The target is a PBP domain-containing protein from a Chitinophagaceae bacterium, and the chain used here may be a single domain of it.

Target sequence: MKNFLLPILFLLSITVYSQNSELTVIGNKKGVPAQLSTSNLKSIFMGNQPKWSDGSKVIIAMMKFTTDGGKNTCSKLYQKSTTDVTKHWLTVSMKGVIDAPVFFNTAAELQNFVANTAGAIGVFDGTVTASTAKTVLIDGKTSF

Its binding site combines a helical stretch (Thr82, Thr86, Lys87, Trp89, Leu90), a strand (Val102, Phe103) and two loops (Lys64 to Thr66 and Asp99 to Pro101). The binder is a 78-residue helical minibinder that faces this site with helices 1 and 3.

Starting binder sequence: MSDEEEYEEMARLLLGHVAWMRRKMREHPHPEFDEIKRMVAEYEAALKKGELTNEQLFDDIMDLDFLRRLVKEEIDAQ

Structure prediction before any mutation:
């Protein structure tokens, strides 16, 4: 950086907007609807819906809770701490009725999994870049 | 459930998956299990080191749960 003072002034003017990143929902083209309500999305991500309308299995993809995307998902989608979401999934998965989510370190890995897995739906920080998957609109919006 | 109880429950689940997977992979040898065996050993070693946070342990048990499902699917396909 040749002009150190200019970058400092620029940083001061943009520091305010370090809030939670918006979340994007990505879905496989098979099974996953093009739109969901926020309440339906939460119900799905609680494990309350085992199958899509076409009979394909719901497969949940999430960012690991050690990542910012995973923490943001817990706070925005579940409206719970990572501890409480952990307790939920331990309880549900121990009953053996529904599989726990598959967890990823990066949004790219999550998107590749969803693009290649029928019935898969994922939530992450960022934008959909996988050309063979779709953005699922949440209350008509591409992010929430 | 307290954070300590949660950790203990996750540790028990992790070790249960490790034991199940080792038994199944021994009973049903397959070349694709070689990498899974290595990963299982790494997850067990990380738990035994005793330095995981609850978040890290949850991430590890979920990774192992996915590997367990892959082992089961391979065996069921035989």
């Amino acid at each position: 950086m040749k002009n150190f003072l200019l970058p400092i002034l620029f940083l001061l003017s943009i520091t305010v907007y370090s809030q939670n990143s918006e979340l994007t929902v990505i879905g496989n083209k098979k099974g996953v609807p093009a739109q969901l309500s926020t309440s339906n999305l939460k119900s799905i991500f609680m494990g309350n819906q085992p199958k899509w309308s076409d009979g394909s299995k719901v497969i949940i993809a999430m960012m690991k809770f050690t990542t910012d995307g995973g923490k943001n998902t817990c706070s925005k989608l579940y409206q719970k701490s990572t501890t409480d979401v952990t307790k939920h999934w331990l309880t549900v998965s121990m009953k053996g009725v529904i599989d726990a989510p598959v967890f990823f370190n990066t949004a790219a890995e999550l998107q590749n999994f969803v693009a290649n897995t029928a019935g898969a739906i994922g939530v992450f920080d960022g934008t959909v870049t996988a050309s063979t998957a779709k953005t699922v609109l949440i209350d008509g919006k591409t992010s929430f | 459930m307290s954070d300590e109880e949660e950790y203990e429950e996750m540790a028990r689940l992790l070790l249960g998956h490790v034991a199940w997977m080792r038994r199944k992979m021994r009973e049903h040898p397959h070349p694709e299990f070689d990498e899974i065996k290595r990963m299982v050993a790494e997850y067990e070693a990380a738990l035994k080191k005793g330095e995981l946070t609850n978040e890290q342990l949850f991430d590890d048990i979920m990774d192992l749960d996915f590997l367990r499902r892959l082992v089961k699917e391979e065996i069921d396909a035989q």

The structures and all effects on binding are a prediction model's estimates, presumably reasonable but never measured. Each round applies one or two swaps to the parent sequence, meaning the best design so far, and is judged against it.

Round 1 tests D59E, which is predicted to bind far worse. The binder's Asp59, on helix 3, rests against target Lys64 and hydrogen-bonds to the backbone of Phe65 and Thr66 and to the Thr66 side chain. Glutamate keeps the charge but may be too long for this loop, and the variant cannot be placed reliably on the target.

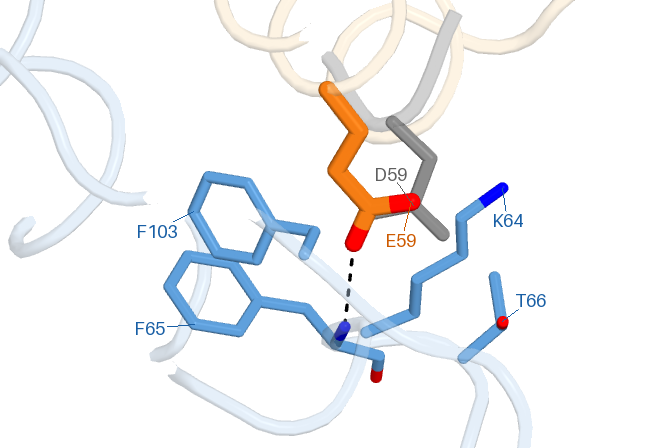
D59E beside target Lys64, Phe65, Thr66 and Phe103, with the old side chain gray, the new one orange and target residues blue. These views use one predicted model apiece and draw its polar contacts as dashes; the text counts only contacts that most of the models share.

In round 2, E9Q+F66V comes out far behind in the prediction. Binder Glu9 on helix 1 only grazes target Met94, whereas Phe66 on helix 3 lies against target Val102. The variant has no dependable binding mode. Losing the aromatic ring is a plausible cause, but the two swaps cannot be separated.

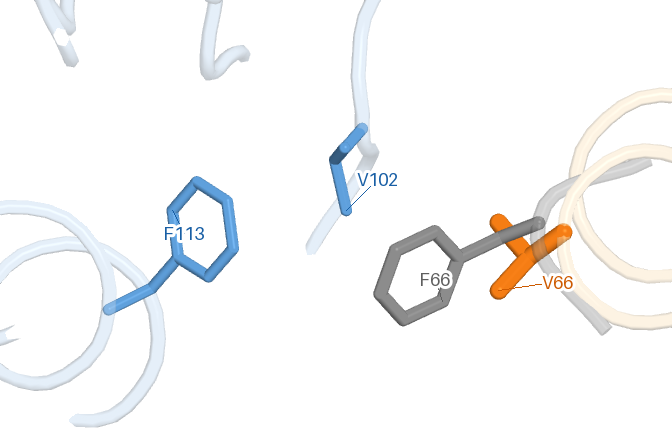
F66V with target Val102 and Phe113.

With R69L in round 3, the modelled interface deteriorates sharply. Arg69 on binder helix 3 forms a salt bridge with target Asp99 and a hydrogen bond to the Ala100 backbone. A leucine side chain can supply neither, and the binder's placement becomes uncertain.

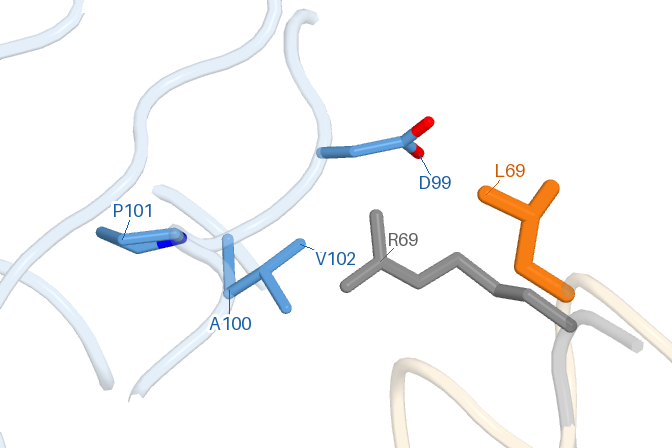
R69L with target Asp99, Ala100, Pro101 and Val102.

Round 4 tests E6L, which is predicted to bind far better. Glu6 on binder helix 1 lies against target Lys87, while leucine contacts both Lys87 and Thr86. A nonpolar side chain probably suits the lysine's hydrocarbon stem and the threonine's methyl group better than a carboxylate does. E6L enters the parent sequence.

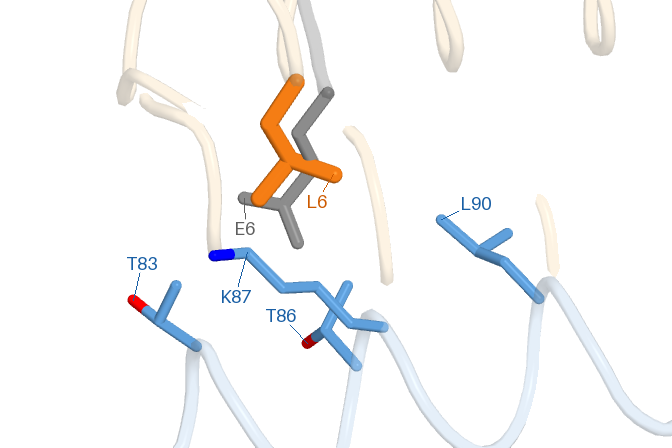
E6L with target Thr83, Thr86, Lys87 and Leu90.

R69P, in round 5, is predicted to bind much more weakly than the new parent sequence. The arginine's links to target Asp99 and Ala100 vanish, and proline makes no lasting contact in their place. Lacking a backbone amide hydrogen, it may also disturb helix 3.

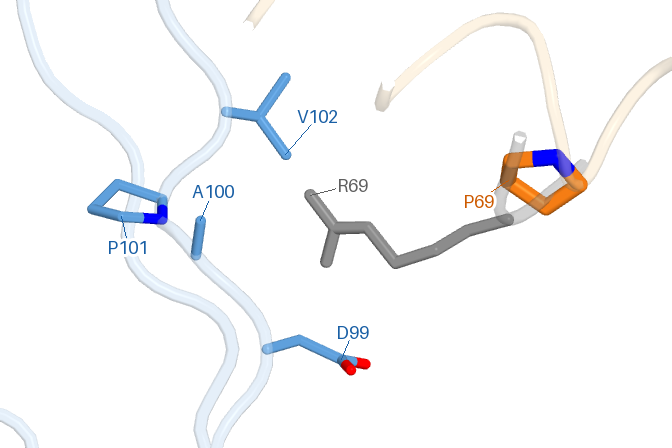
R69P beside target residues Asp99 to Val102.

In round 6, F58P makes the modelled interface deteriorate severely. Phe58 on binder helix 3 nestles among target Phe65, Thr86, Leu90 and Phe103, a largely hydrophobic patch. Proline presumably leaves this patch unfilled and strains the helix, and no trustworthy arrangement of the complex emerges.

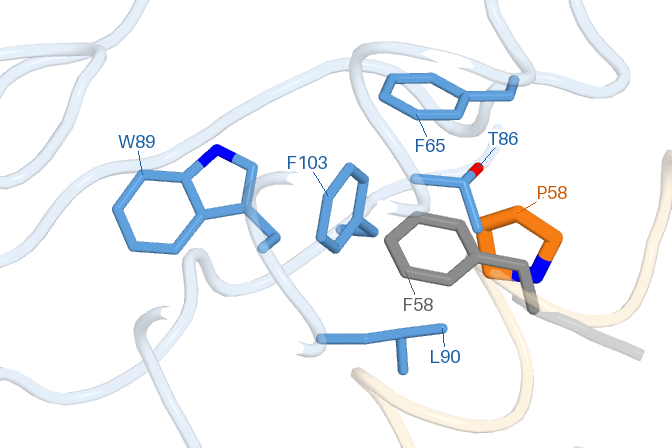
F58P, laid onto the earlier design's pose, with target Phe65, Thr86, Trp89, Leu90 and Phe103.

Round 7 tries F58K, which also comes out far behind in the prediction. The ring that met target Phe65 and Phe103 is gone, and the docking is again uncertain. Since lysine is comfortable in helices, the likely problem is a charge where the target offers nonpolar surface.

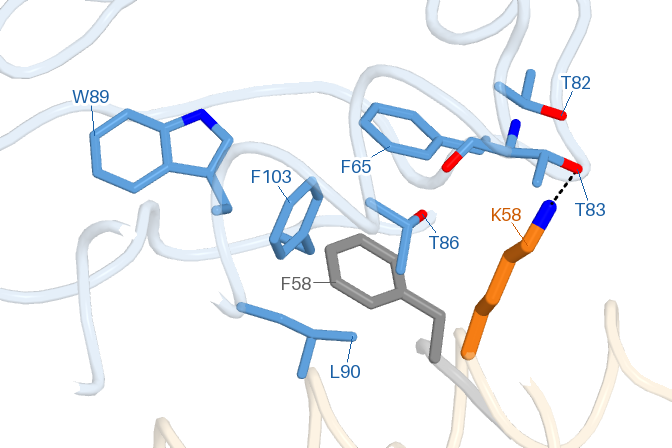
F58K with target residues including Phe65, Thr86, Leu90 and Phe103.

D3S, in round 8, leaves predicted binding about the same. Asp3 on binder helix 1 only brushes target Thr83, and serine has no consistent partner, so little seems to depend on this side chain. The parent sequence keeps Asp3.

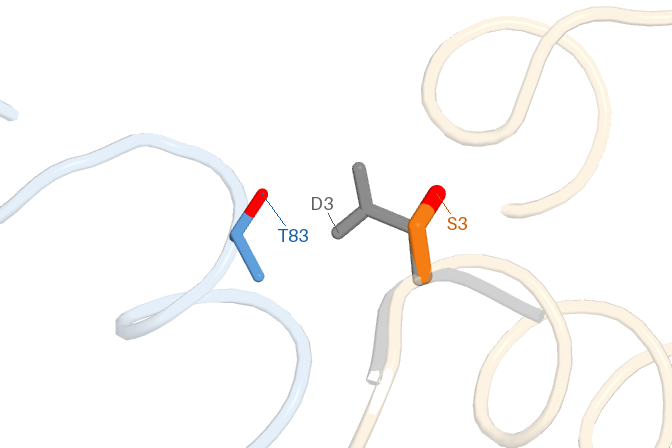
D3S near target Thr83.

In round 9, M10L is predicted to bind far more weakly. From binder helix 1, methionine contacts target Leu90, and leucine touches Thr86 as well. Binder Glu55 gains packing against target Thr82, but binder Leu6 loses target Thr86 and binder Phe58 loses target Leu90. The branched leucine may displace neighbours that flexible methionine accommodates.

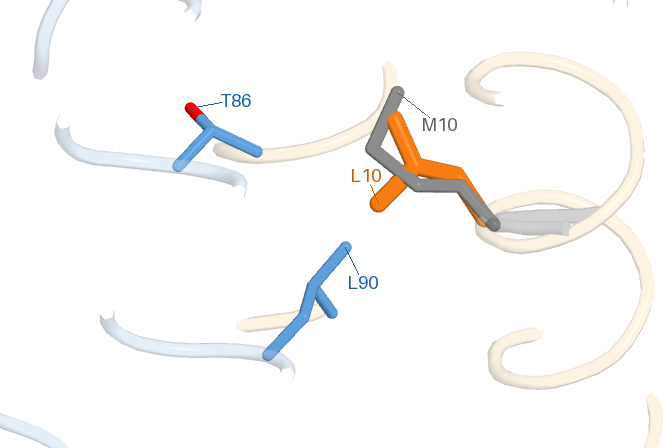
M10L with target Thr86 and Leu90.

Round 10 repeats D59E, now alongside Leu6, and the modelled interface again deteriorates greatly. This time glutamate retains the hydrogen bonds to target Phe65 and Thr66, and binder Met62 reaches target Ala100. However, binder Leu6 parts from target Thr86, and binder Glu55 loses its salt bridge to target Lys71. The longer side chain may hold the loop at the expense of fit elsewhere.

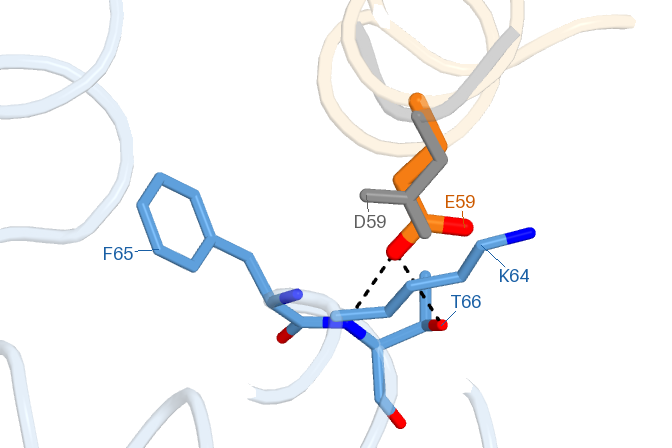
D59E with target Lys64, Phe65 and Thr66.

L6I, in round 11, comes out far behind in the prediction. Isoleucine keeps the contact with target Lys87 but not Thr86, and binder Phe58 separates from target Leu90. Hydrophobicity alone appears insufficient at position 6, where leucine's branch, farther from the backbone, probably fits better.

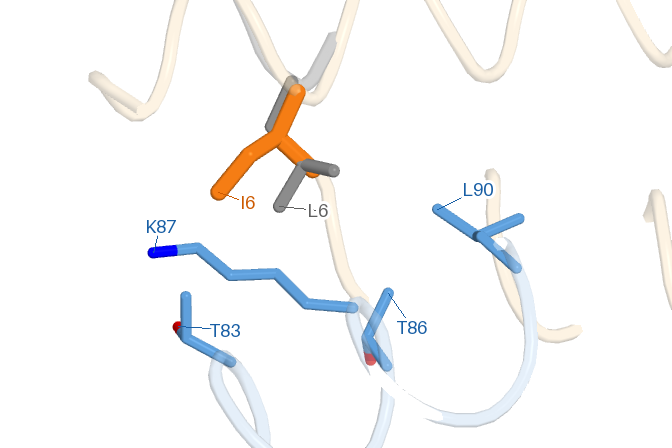
L6I with target Thr83, Thr86, Lys87 and Leu90.

Round 12 tests E55D+F66Y, which is predicted to bind more tightly. On binder helix 3, Asp55 keeps the hydrogen bond to target Thr82 and gives up the salt bridge to Lys71, while both it and binder Asp59 now lie against target Phe65. Binder Tyr66 contacts target Val102, where phenylalanine in the parent sequence also reached Phe113. A closer fit around Phe65 may explain the gain, but neither swap can be credited alone. Both are carried forward.

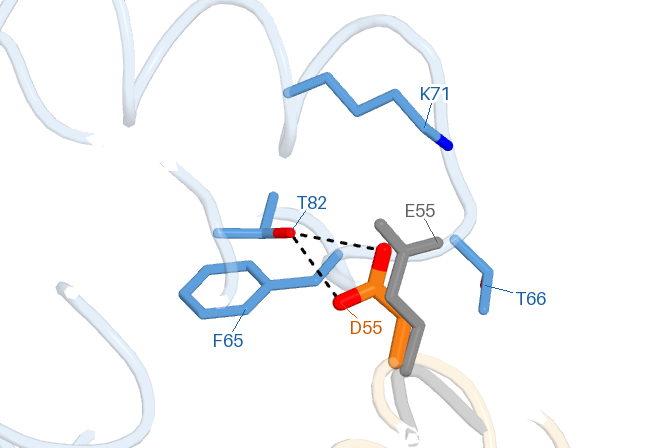
E55D with target Phe65, Thr66, Lys71 and Thr82.

With D59W+D65M in round 13, the design is predicted to bind much worse. Binder Trp59 touches target Lys64, Phe65 and Phe103 but makes none of aspartate's hydrogen bonds. On the same helix, Met65 meets target Ser93 and Ala100, whereas Asp65 hardly reached Ala100. The binder shifts, gaining contacts with target Lys57, Trp89 and Ser93 while its Met1 and Leu6 let go of target Lys87. The new contacts apparently fail to compensate, though each swap's share is unknown.

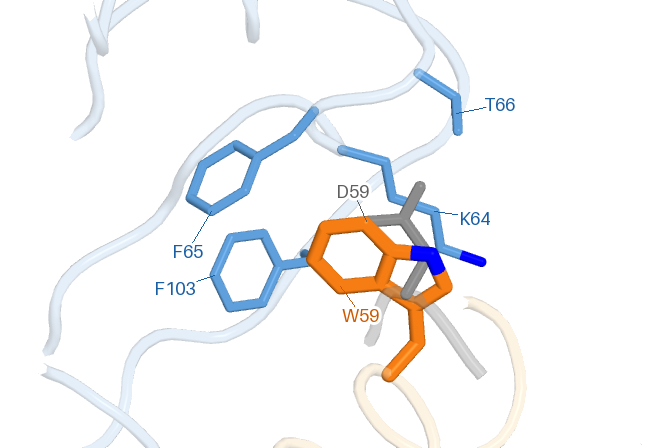
D59W with target Lys64, Phe65, Thr66 and Phe103.

In round 14, L6Y+D55E makes the modelled interface deteriorate steeply. Binder Tyr6 trades target Thr86 for Leu90 and hydrogen-bonds to the Lys87 backbone, while binder Met1 loses its own bond to Lys87. Binder Glu55 regains target Lys71 but leaves Phe65. Binder Leu13 and Gln56 also lose target Met94 and Thr66, respectively. Either the bulky ring or the longer acid could be responsible.

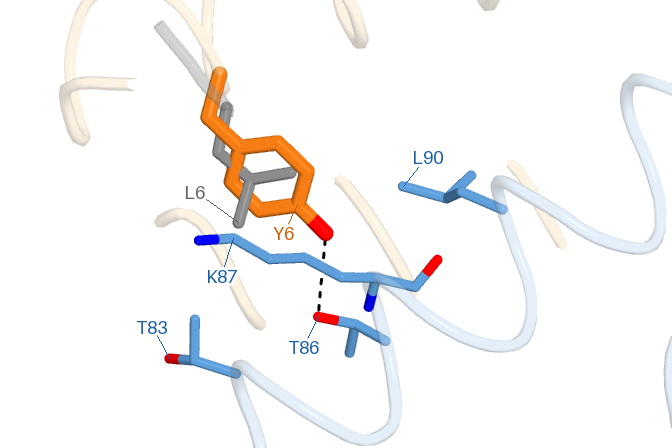
L6Y with target Thr83, Thr86, Lys87 and Leu90.

M62W, in round 15, is predicted to bind far more weakly. Met62 on binder helix 3 rests on target Phe103, and tryptophan extends to Trp89, Leu90 and Ala100 too. Meanwhile, binder Leu6, Leu13 and Phe58 lose target Thr86, Met94 and Leu90, respectively, suggesting that the large ring crowds out existing packing.

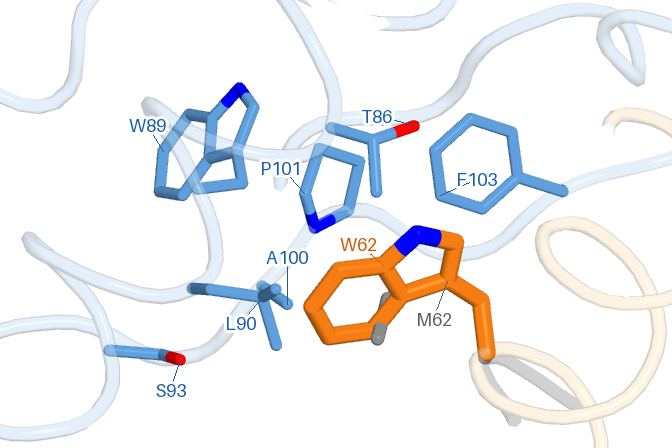
M62W with target residues including Trp89, Leu90, Ala100 and Phe103.

Round 16 tries D59L, which falls far behind in the prediction. Leucine touches target Lys64, Thr66 and Phe103 but cannot hydrogen-bond to the loop, and binder Asp55 loses target Phe65. Because leucine resembles aspartate in shape, the result points to a need for the carboxylate itself.

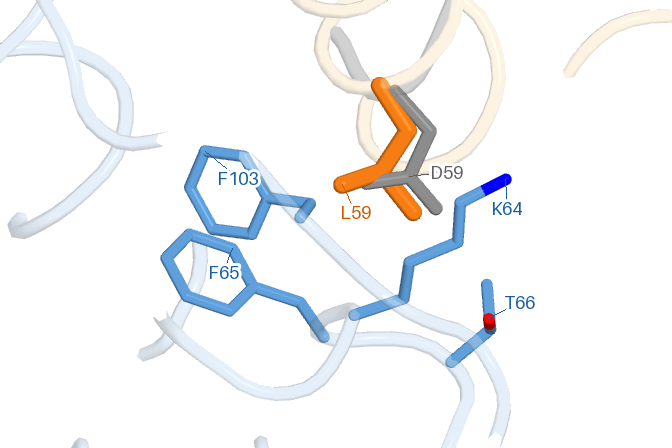
D59L, with the old binder laid onto the new pose, beside target Lys64, Phe65, Thr66 and Phe103.

In round 17, A41D+E74Q comes out about level in the prediction. Binder positions 41, on helix 2, and 74, on helix 3, have no persistent contact with the target before or after, which probably explains their tolerance of altered charge. Neither swap is kept.

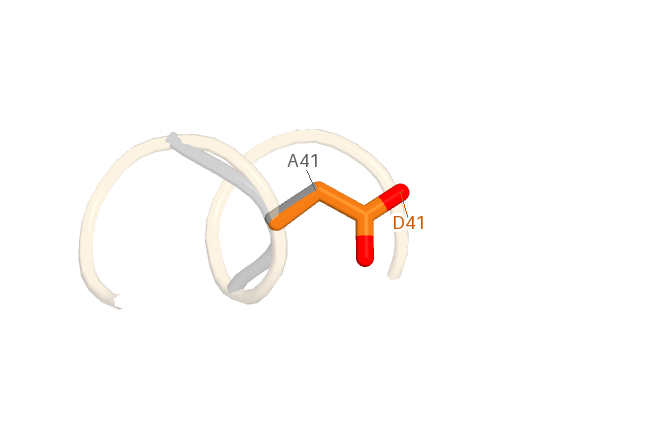
A41D, with no target residue close enough to be drawn.

R69I, in round 18, is predicted to bind far worse. Isoleucine does not engage the target, so the salt bridge to Asp99 and the hydrogen bond to Ala100 disappear, and binder Asp59 also loses its packing against target Phe65. As with leucine and proline, the missing reach and positive charge are the likely cause.

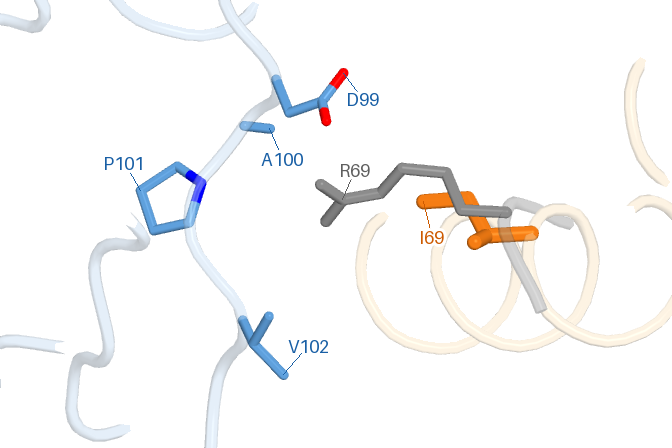
R69I with target Asp99, Ala100, Pro101 and Val102.

With I61L in round 19, the modelled interface improves. Ile61 on binder helix 3 has no regular target contact, and leucine only skims target Leu90, while binder Leu13 and Phe58 lose target Met94 and Leu90, respectively. These contacts do not explain the gain. The swap is kept.

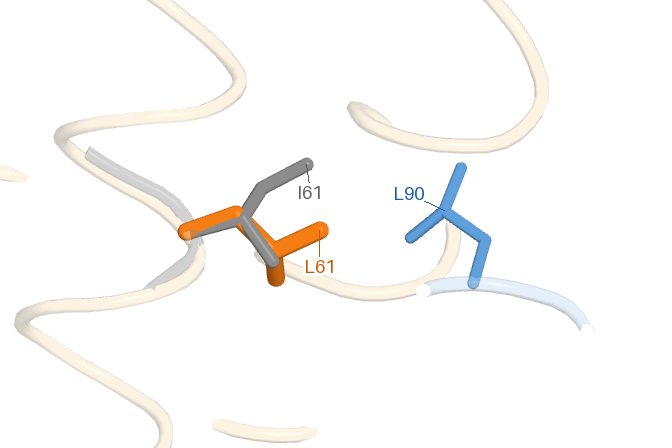
I61L near target Leu90.

The best design overall carries E6L+E55D+I61L+F66Y. It is predicted to bind far better than the starting binder, and its interface is modelled with confidence.

Final binder sequence: MSDEELYEEMARLLLGHVAWMRRKMREHPHPEFDEIKRMVAEYEAALKKGELTNDQLFDDLMDLDYLRRLVKEEIDAQ

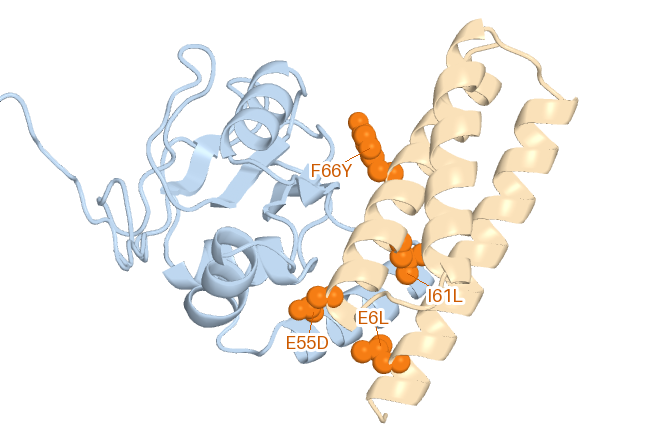
The whole final complex, with the target pale blue, the binder pale orange and the side chains that differ from the start as orange spheres.

For this target, the predictions favor a closely fitted hydrophobic centre flanked by polar anchors. On binder helix 3, they favor aromatic Phe58 against target Phe65, Thr86 and Phe103, with flexible Met62 beside it. The anchors are a short acid, Asp59, for the target's Lys64 to Thr66 loop, and a long cation, Arg69, for target Asp99 and Ala100. Binder Asp55 and Tyr66 are favored as a pair and Leu61 over isoleucine, while the salt bridge from binder Asp63 to target Lys64 remains untested. On helix 1, Leu6 suits target Thr86 and Lys87, and Met10 suits target Leu90. The predictions argue against proline at 58 or 69, lysine at 58, nonpolar replacements for either anchor, a longer acid at 59 and tryptophan at 62. Even conservative swaps such as L6I and M10L are disfavored, so a new side chain is best judged by the neighbouring contacts it preserves as well as those it adds.